# Mutations in an antibody Fv designed against a Pseudomonadota cytoplasmic protein

Target, a cytoplasmic protein from Pseudomonadota (possibly one domain of it): MQKYRLTLQRHGQLLGHFDSDLPWARDAIRAVAEALGGQGFDLQLQVAEGERRLLESSPEGIRILACEPLYRPRALTEL

Starting Fv, numbered sequentially along each chain: VH: QVQLQQSGTELVMPGASVKMSCKASGYTYTNSQDHWVKQRPGQGLEWIGSIYPDDDYKSHNEKFKGKATLTVDESSSTAYMQLSSLTSEDSAVYFCSRHEYSHDAEFYWGQGTSVTVSS VL: DIVLTQSPAILSVSPGERVSFSCRASQNILYSVHWYQQRTNESPRLIIKYASILDSGIPSRFSGSGSGTDFTLSINSVESEDIADYYCQQSFTAHQTFGGGTKLELK

Predicted starting complex, target first:
């Protein structure tokens, strides 16, 4: 399952991110990007197809503490 | 496809001003920024400043504040930079760069305008 | 201001070799780094945008990687047409900056 992030910047200031991991995440990100198009925003797409796991080792074995998406930049035309 | 055409070579006297242009063709405005960059002979690239045509928001490298004045004429798709109080340190090639974010991010460059300030 | 430090200043290689260019930022800039090629007497040419996205029309032997503060441009197999100066640039803030450049030359 792919996770999508749209990073928003304007006038050289990071404003935030819009994230989606829903089944329709690609379409949702496309809709937001299109709505903000031509409004002076610098938009950057990131997609995560994998994750990084934080592990804990103990006498009882290995435990997963967290899963972090491995976001990588992608061209907006891939939407 | 965007093409940027910059104005021709300038030979100027110390203390004078020069105004150069950067005209975009094959393009309609959407989500863009105009940037200006200085390069002295044999030297690297130095960012001067930028202007957002839509809302006239400007940003300058502090080194060039008061030296460079950025404007845009949206009706002709032309950006301008005026350099004032010229000295020999202003002798350089000046590039314009158009950053567009309507589809993929695209950073277009003009051919450069050479400015030579006579000593 | 965000300082971009490029190293080394000069890379000397033979045709066909793999080469890597380093750009280090003075603070976290996420993926907001771009790479340019500039041949003698030419305008800068965009190669890589946002750390790893190859610009249209750029040969696939070019690639980029990194995030945060450490970024790398690589040429898989250097060709003679790749002889140029290479610059990184950040767009994370309104006050943009360039690295000092790395010259690629043939042995």
């Amino acid at each position: 399952m792919q996770k999508y992030r749209l990073t928003l910047q304007r006038h050289g200031q990071l404003l935030g991110h819009f994230d989606s991991d829903l089944p329709w995440a690609r379409d949702a990100i496309r809709a937001v990007a299109e709505a903000l198009g031509g409004q002076g925003f610098d938009l950057q797409l990131q997609v995560a197809e994998g994750e990084r796991r934080l592990l804990e080792s103990s006498p009882e074995g290995i435990r997963i503490l967290a899963c972090e998406p491995l976001y990588r930049p992608r061209a907006l035309t891939e939407l | 496809q965007v093409q940027l055409q910059q104005s021709g070579t300038e030979l100027v006297m110390p203390g004078a001003s020069v105004k150069m242009s950067c005209k975009a063709s094959g393009y309609t405005y959407t989500n863009s920024q105009d940037h200006w960059v200085k390069q002295r002979p044999g030297q690297g690239l130095e960012w001067i400043g930028s202007i957002y045509p839509d809302d006239d928001y400007k940003s300058h490298n502090e080194k060039f504040k008061g030296k460079a004045t950025l404007t845009v004429d949206e009706s002709s798709s032309t950006a301008y930079m005026q350099l004032s109080s010229l000295t020999s340190e202003d002798s350089a090639v000046y590039f314009c760069s158009r950053h567009e974010y309507s589809h993929d991010a695209e950073f277009y460059w003009g051919q450069g305008t050479s400015v030579t300030v006579s000593s | 201001d965000i300082v971009l430090t490029q190293s080394p200043a000069i890379l000397s290689v033979s045709p066909g070799e793999r080469v890597s260019f380093s750009c280090r930022a003075s603070q976290n800039i996420l993926y907001s780094v771009h790479w340019y090629q500039q041949r003698t007497n030419e305008s800068p040419r965009l190669i890589i945008k946002y750390a790893s996205i190859l610009d249209s029309g750029i040969p696939s032997r070019f690639s980029g990687s990194g995030s945060g503060t450490d970024f790398t441009l690589s040429i898989n197999s250097v060709e003679s047409e790749d002889i140029a100066d290479y610059y990184c640039q950040q767009s994370f803030t309104a006050h943009q900056t360039f690295g000092g450049g790395t010259k690629l030359e043939l042995k």

All structures and effects reported here are computed rather than measured, and each effect reflects how favorably a predicted interface is rated.

Step 1. Light-chain Y31E is predicted to be very harmful. In the starting design, this CDR-L1 tyrosine rests against target Q46 and P73 and hydrogen-bonds to the backbone of target Y71. With glutamate, the Fv cannot be placed reliably on the target. A flexible, charged side chain is probably a poor substitute for a ring lying against proline. The starting design remains the baseline.

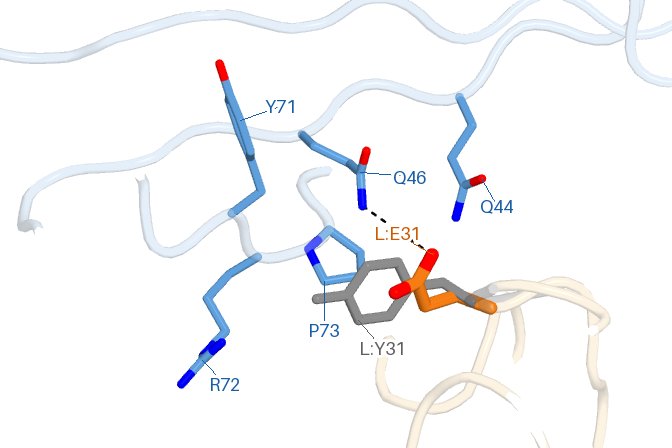
Light-chain Y31E near target Q46, Y71 and P73, with the old side chain gray, the new one orange and target residues blue. Each close-up shows one of several predicted models, with close polar atoms joined by dashes; some don't hold up in repeat predictions, and the text doesn't count them.

Step 2. Light-chain Y31T/Y50D is expected to hurt severely and is dropped. Besides the ring at position 31, it removes a CDR-L2 tyrosine that hydrogen-bonds to target D42 and lies against target Q44. No dependable complex emerges. An aspartate near target D42 may be repelled, although the loss of either ring could also account for the result.

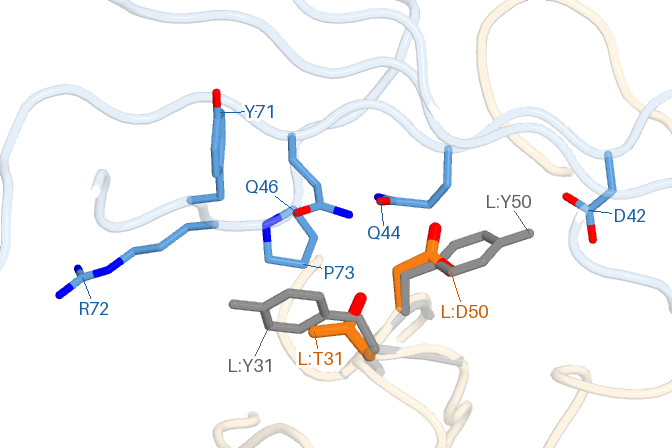
Light-chain Y31T/Y50D with target D42, Q44, Q46, Y71 and P73.

Step 3. For light-chain I53W, the predicted effect is strongly harmful, and the baseline stays. The CDR-L2 isoleucine fits against target P73, R74 and A75, whereas the tryptophan variant has no well-defined binding mode. The much larger indole may not fit along this stretch of target loop.

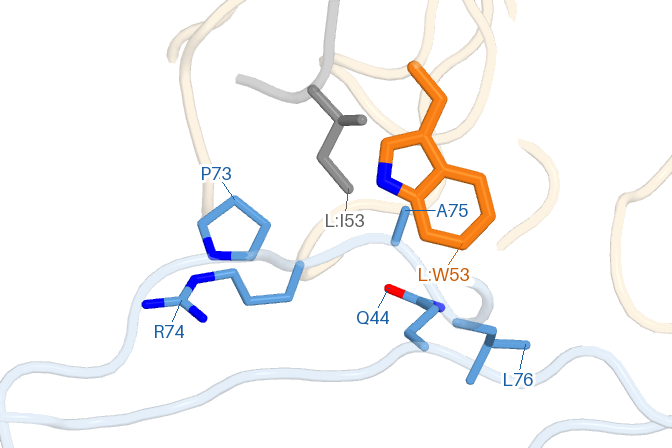
Light-chain I53W beside target P73, R74 and A75.

Step 4. Heavy-chain H103L/D104F is predicted to be harmless but no improvement, so it is not kept. In CDR-H3, position 103 only grazes the target as either residue. Heavy-chain D104 contacts target A75 and hydrogen-bonds to target L76 and T77, while phenylalanine simply leans on T77. Light-chain L30 gains a contact with target L14. The lost hydrogen bonds may contribute little, or the new packing may offset them.

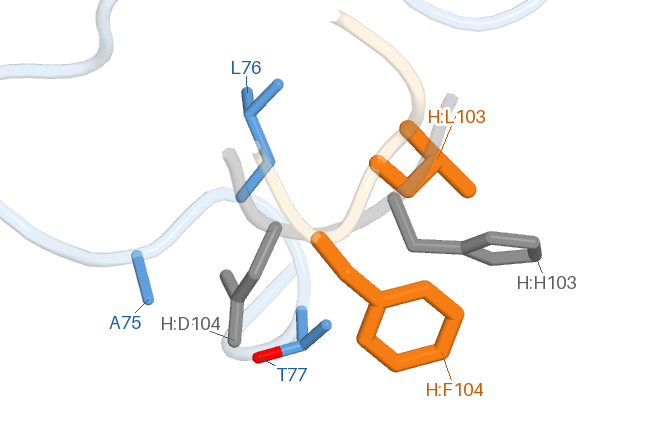
Heavy-chain H103L/D104F with target A75, L76 and T77.

Step 5. Light-chain Y31F is expected to help and enters the baseline. Phenylalanine keeps the contacts with target Q46 and P73 but gives up the hydrogen bond to the target Y71 backbone. Together with step 1, this suggests that the ring is the useful part of the tyrosine. The contacts do not show why removing the hydroxyl is a gain; perhaps its bond does not repay the cost of shedding water.

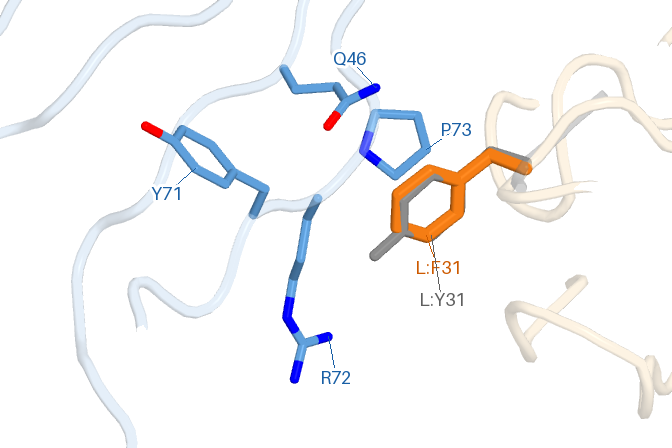
Light-chain Y31F next to target Q46, Y71 and P73.

Step 6. Heavy-chain D55N with light-chain F31I is predicted to be highly harmful, and neither is retained. Heavy-chain D55, in CDR-H2, forms a salt bridge with target R10 and a hydrogen bond with target H11. Asparagine lacks the charge for that bridge, and isoleucine offers no flat face to target Q46 and P73. Either change could explain why the variant has no reliable placement.

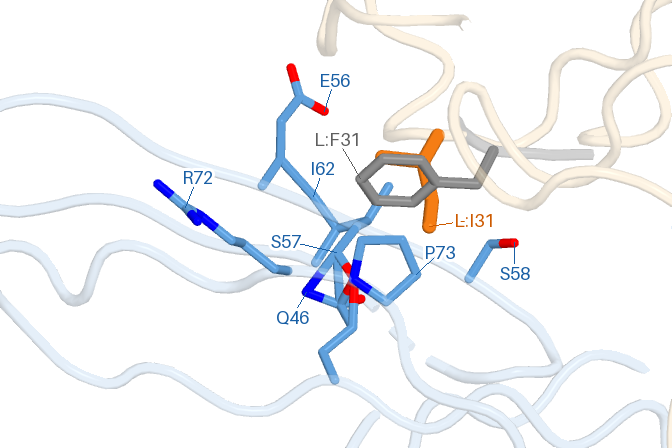
Light-chain F31I with target residues including Q46, R72 and P73.

Step 7. Pairing heavy-chain D55V with light-chain A94V is expected to hurt greatly, leaving the baseline unchanged. The modelled complex becomes uncertain. Valine at heavy-chain 55 can form neither polar bond to target R10 and H11. Light-chain A94, in CDR-L3, only brushes target H11 and G12, and a branched residue might crowd that loop. The two effects cannot be separated.

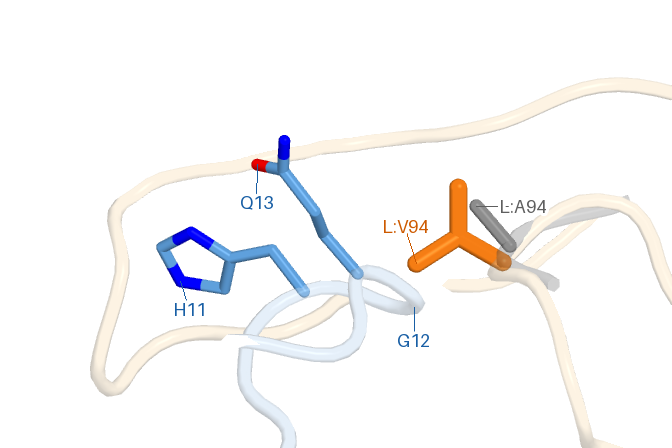
Light-chain A94V beside target H11, G12 and Q13.

Step 8. Heavy-chain N31D/A105Q is predicted to be helpful, and both mutations are carried forward. In CDR-H1, asparagine hydrogen-bonds to the backbone of target G40 and F41, while aspartate engages that of G38, Q39 and G40. A carboxylate plausibly suits the accessible backbone NH groups of this glycine-rich loop. In CDR-H3, where alanine makes no lasting contact, glutamine bonds to the backbone of target L43 and L76 and lies against L76. Heavy-chain D104 loses its contacts with target A75 and L76, and light-chain L30 meets target L14. The gain may come from either mutation or both.

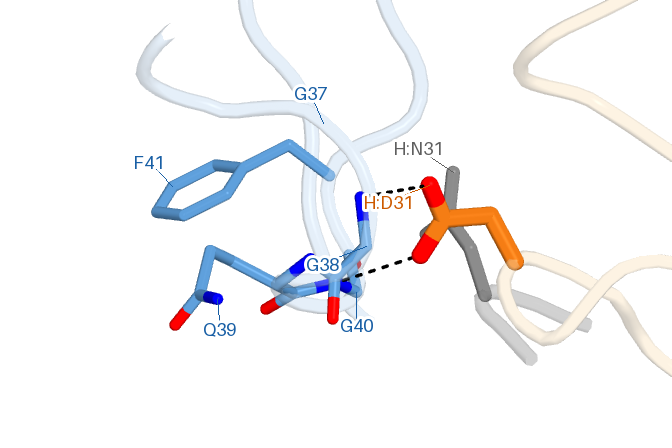
Heavy-chain N31D at the target segment from G37 to F41.

Step 9. Light-chain I53F/F92S is expected to hurt and is set aside. Phenylalanine at 53 covers target P73, R74 and A75, as isoleucine does. In CDR-L3, the backbone of F92 hydrogen-bonds to target Q9, but serine makes only glancing contact, so the larger side chain may help position that backbone. The bond from heavy-chain Q105 to target L76 and the contact of light-chain L30 with target L14 also disappear. New contacts with target G12, G38 and Y71 apparently do not compensate.

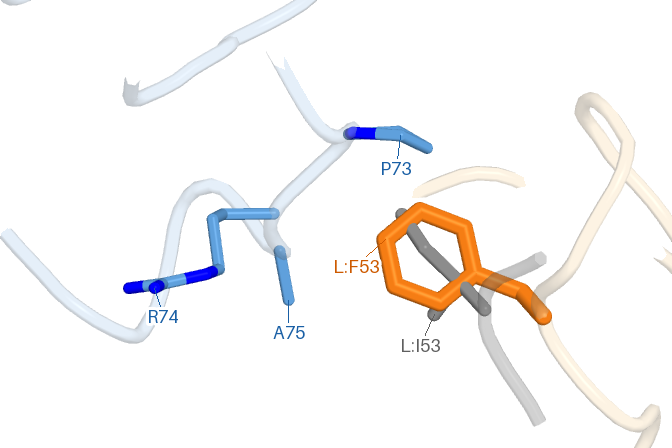
Light-chain I53F alongside target P73, R74 and A75.

Step 10. Heavy-chain Y52F plus light-chain F31E is predicted to be very harmful, and the baseline holds. Heavy-chain Y52, in CDR-H2, sits against target H11, and light-chain F31 against target Q46 and P73. The variant yields no trustworthy arrangement. Step 1 makes the glutamate the likelier cause, leaving the role of the heavy-chain Y52 hydroxyl unresolved.

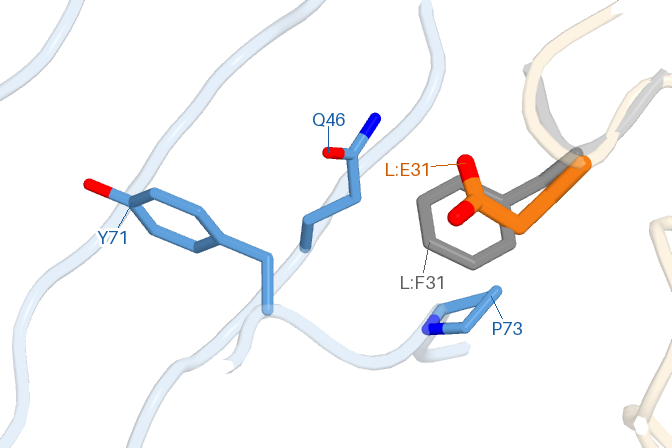
Light-chain F31E near target Q46, Y71 and P73.

Step 11. Together, heavy-chain S102F and light-chain Y50A are expected to hurt badly and are discarded. The CDR-H3 serine hardly reaches target L76, and its replacement finds a contact with target G37. Alanine at light-chain 50, however, loses the hydrogen bond to target D42 and most of the contact with target Q44. Heavy-chain Q105 also releases target L43 and L76. These losses seem to outweigh the added contact, though either mutation could be responsible.

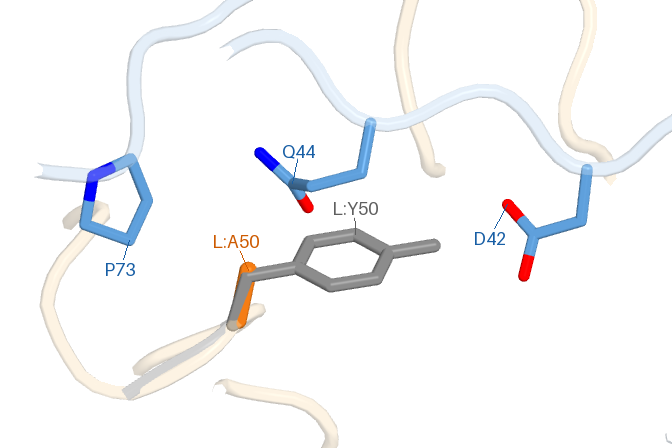
Light-chain Y50A with target D42, Q44 and P73.

Step 12. Light-chain I53D/S91Y is predicted to be severely harmful and is not adopted. The variant has no convincing position on the target. Aspartate puts a charge where isoleucine provides nonpolar contact with target P73, R74 and A75. Tyrosine adds bulk in CDR-L3, where serine lightly touches target Q9. Lost packing and crowding are both plausible causes.

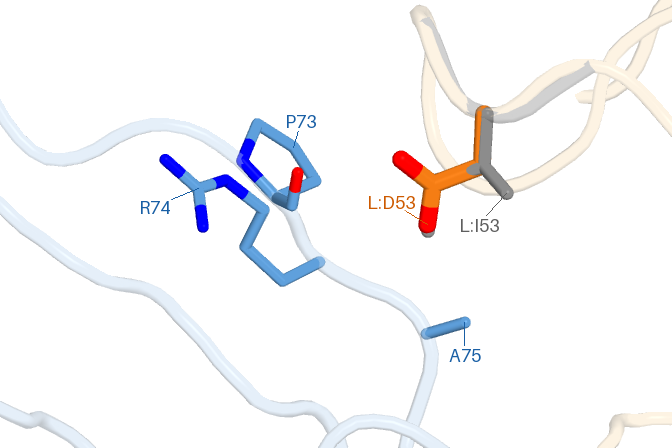
Light-chain I53D next to target P73, R74 and A75.

Step 13. Combining heavy-chain Y57D with light-chain F31L is expected to hurt substantially, so the baseline stands. The pair removes a CDR-H2 ring from target H11 and a CDR-L1 ring from target Q46 and P73, and no reliable complex results. Leucine is still hydrophobic, which hints that shape matters at light-chain 31, but the heavy-chain mutation alone might explain the loss.

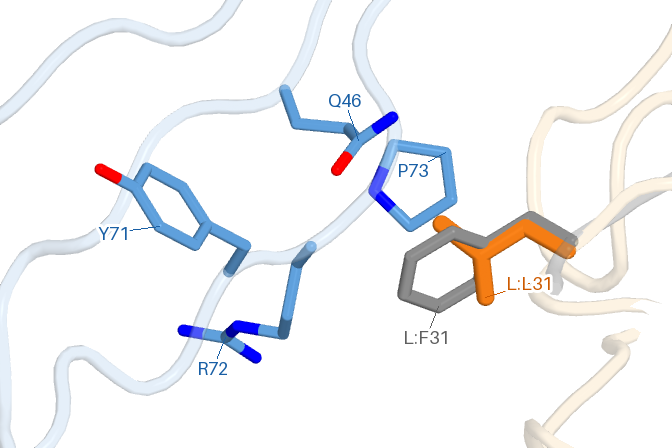
Light-chain F31L with target Q46, Y71, R72 and P73.

Step 14. Heavy-chain D54H/Y101L is predicted to be helpful and becomes part of the baseline. Position 54, in CDR-H2, stays peripheral, shifting its faint contact from target G40 to G38. In CDR-H3, leucine covers target G40, F41 and D42 just as tyrosine does, and heavy-chain Q105 loses its hydrogen bond to target L76. These contacts do not explain the gain. A better fit for leucine and the removal of a negative charge are both possibilities.

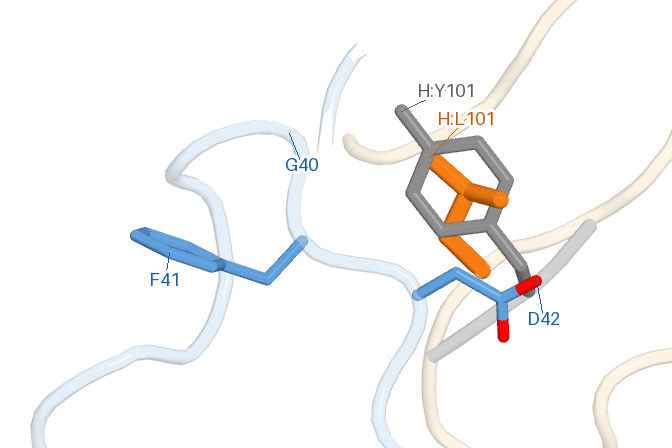
Heavy-chain Y101L beside target G40, F41 and D42.

Step 15. Heavy-chain L101V with light-chain I53F is expected to hurt sharply and is not kept. Valine retains contact with target G40 but loses F41 and D42, while phenylalanine preserves the contacts with target P73, R74 and A75. Light-chain S91 loses its backbone bond to target Q9, although the heavy chain adds contacts with target H11, G40 and L76. Valine is probably too short, but light-chain I53F also appears in the unfavorable pair of step 9 and may contribute.

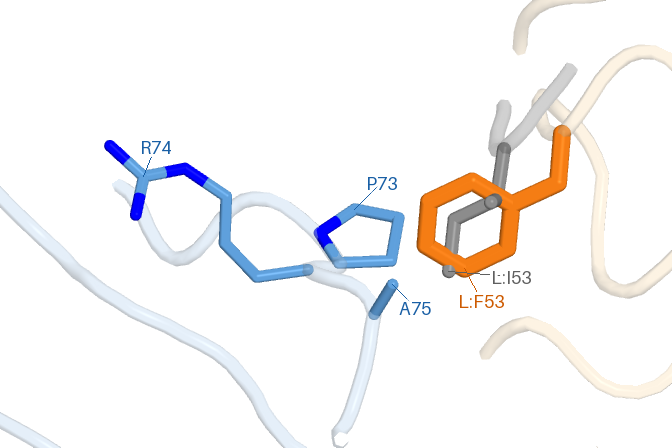
Light-chain I53F near target P73, R74 and A75.

The best design is the baseline from step 14, which carries heavy-chain N31D/D54H/Y101L/A105Q and light-chain Y31F. Its interface is modelled with confidence and is predicted to be far better than the starting one.

Final Fv: VH: QVQLQQSGTELVMPGASVKMSCKASGYTYTDSQDHWVKQRPGQGLEWIGSIYPHDDYKSHNEKFKGKATLTVDESSSTAYMQLSSLTSEDSAVYFCSRHELSHDQEFYWGQGTSVTVSS VL: DIVLTQSPAILSVSPGERVSFSCRASQNILFSVHWYQQRTNESPRLIIKYASILDSGIPSRFSGSGSGTDFTLSINSVESEDIADYYCQQSFTAHQTFGGGTKLELK

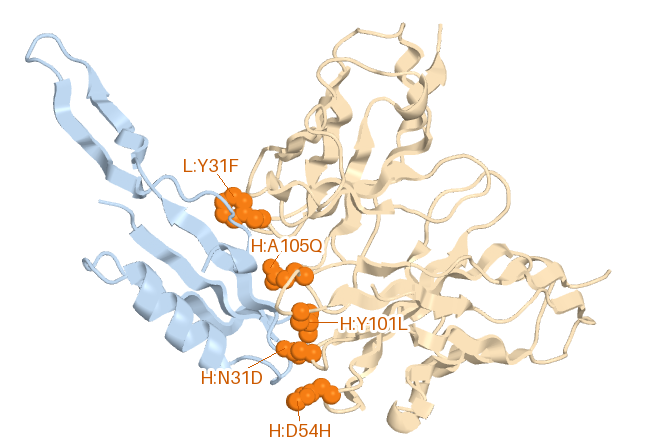
The final complex, with the target pale blue, the Fv pale orange and side chains that differ from the start as orange spheres.

On the light chain, the predictions favor an aromatic ring at 31 against target Q46 and P73, with phenylalanine ahead of tyrosine. They also favor a moderately sized nonpolar residue, isoleucine, at 53 along target P73 to A75. Single mutations argue directly against glutamate at light-chain 31 and tryptophan at light-chain 53. Paired mutations suggest keeping light-chain Y50 against target D42 and Q44, and light-chain S91 and F92, whose backbones bond to target Q9.

On the heavy chain, all the evidence comes from pairs and is less certain. The predictions favor aspartate at 31 for the backbone of target G38 to G40, aspartate at 55 for target R10 and H11, and tyrosines at 52 and 57 against target H11. They also favor leucine at 101, long enough to span target G40 to D42, and glutamine at 105 to reach the target L43 backbone. Heavy-chain 103 and 104 appear tolerant of change. Designs that neutralize heavy-chain D55, shorten heavy-chain L101 or strip the ring from heavy-chain Y57 or light-chain Y50 are all predicted to fare much worse.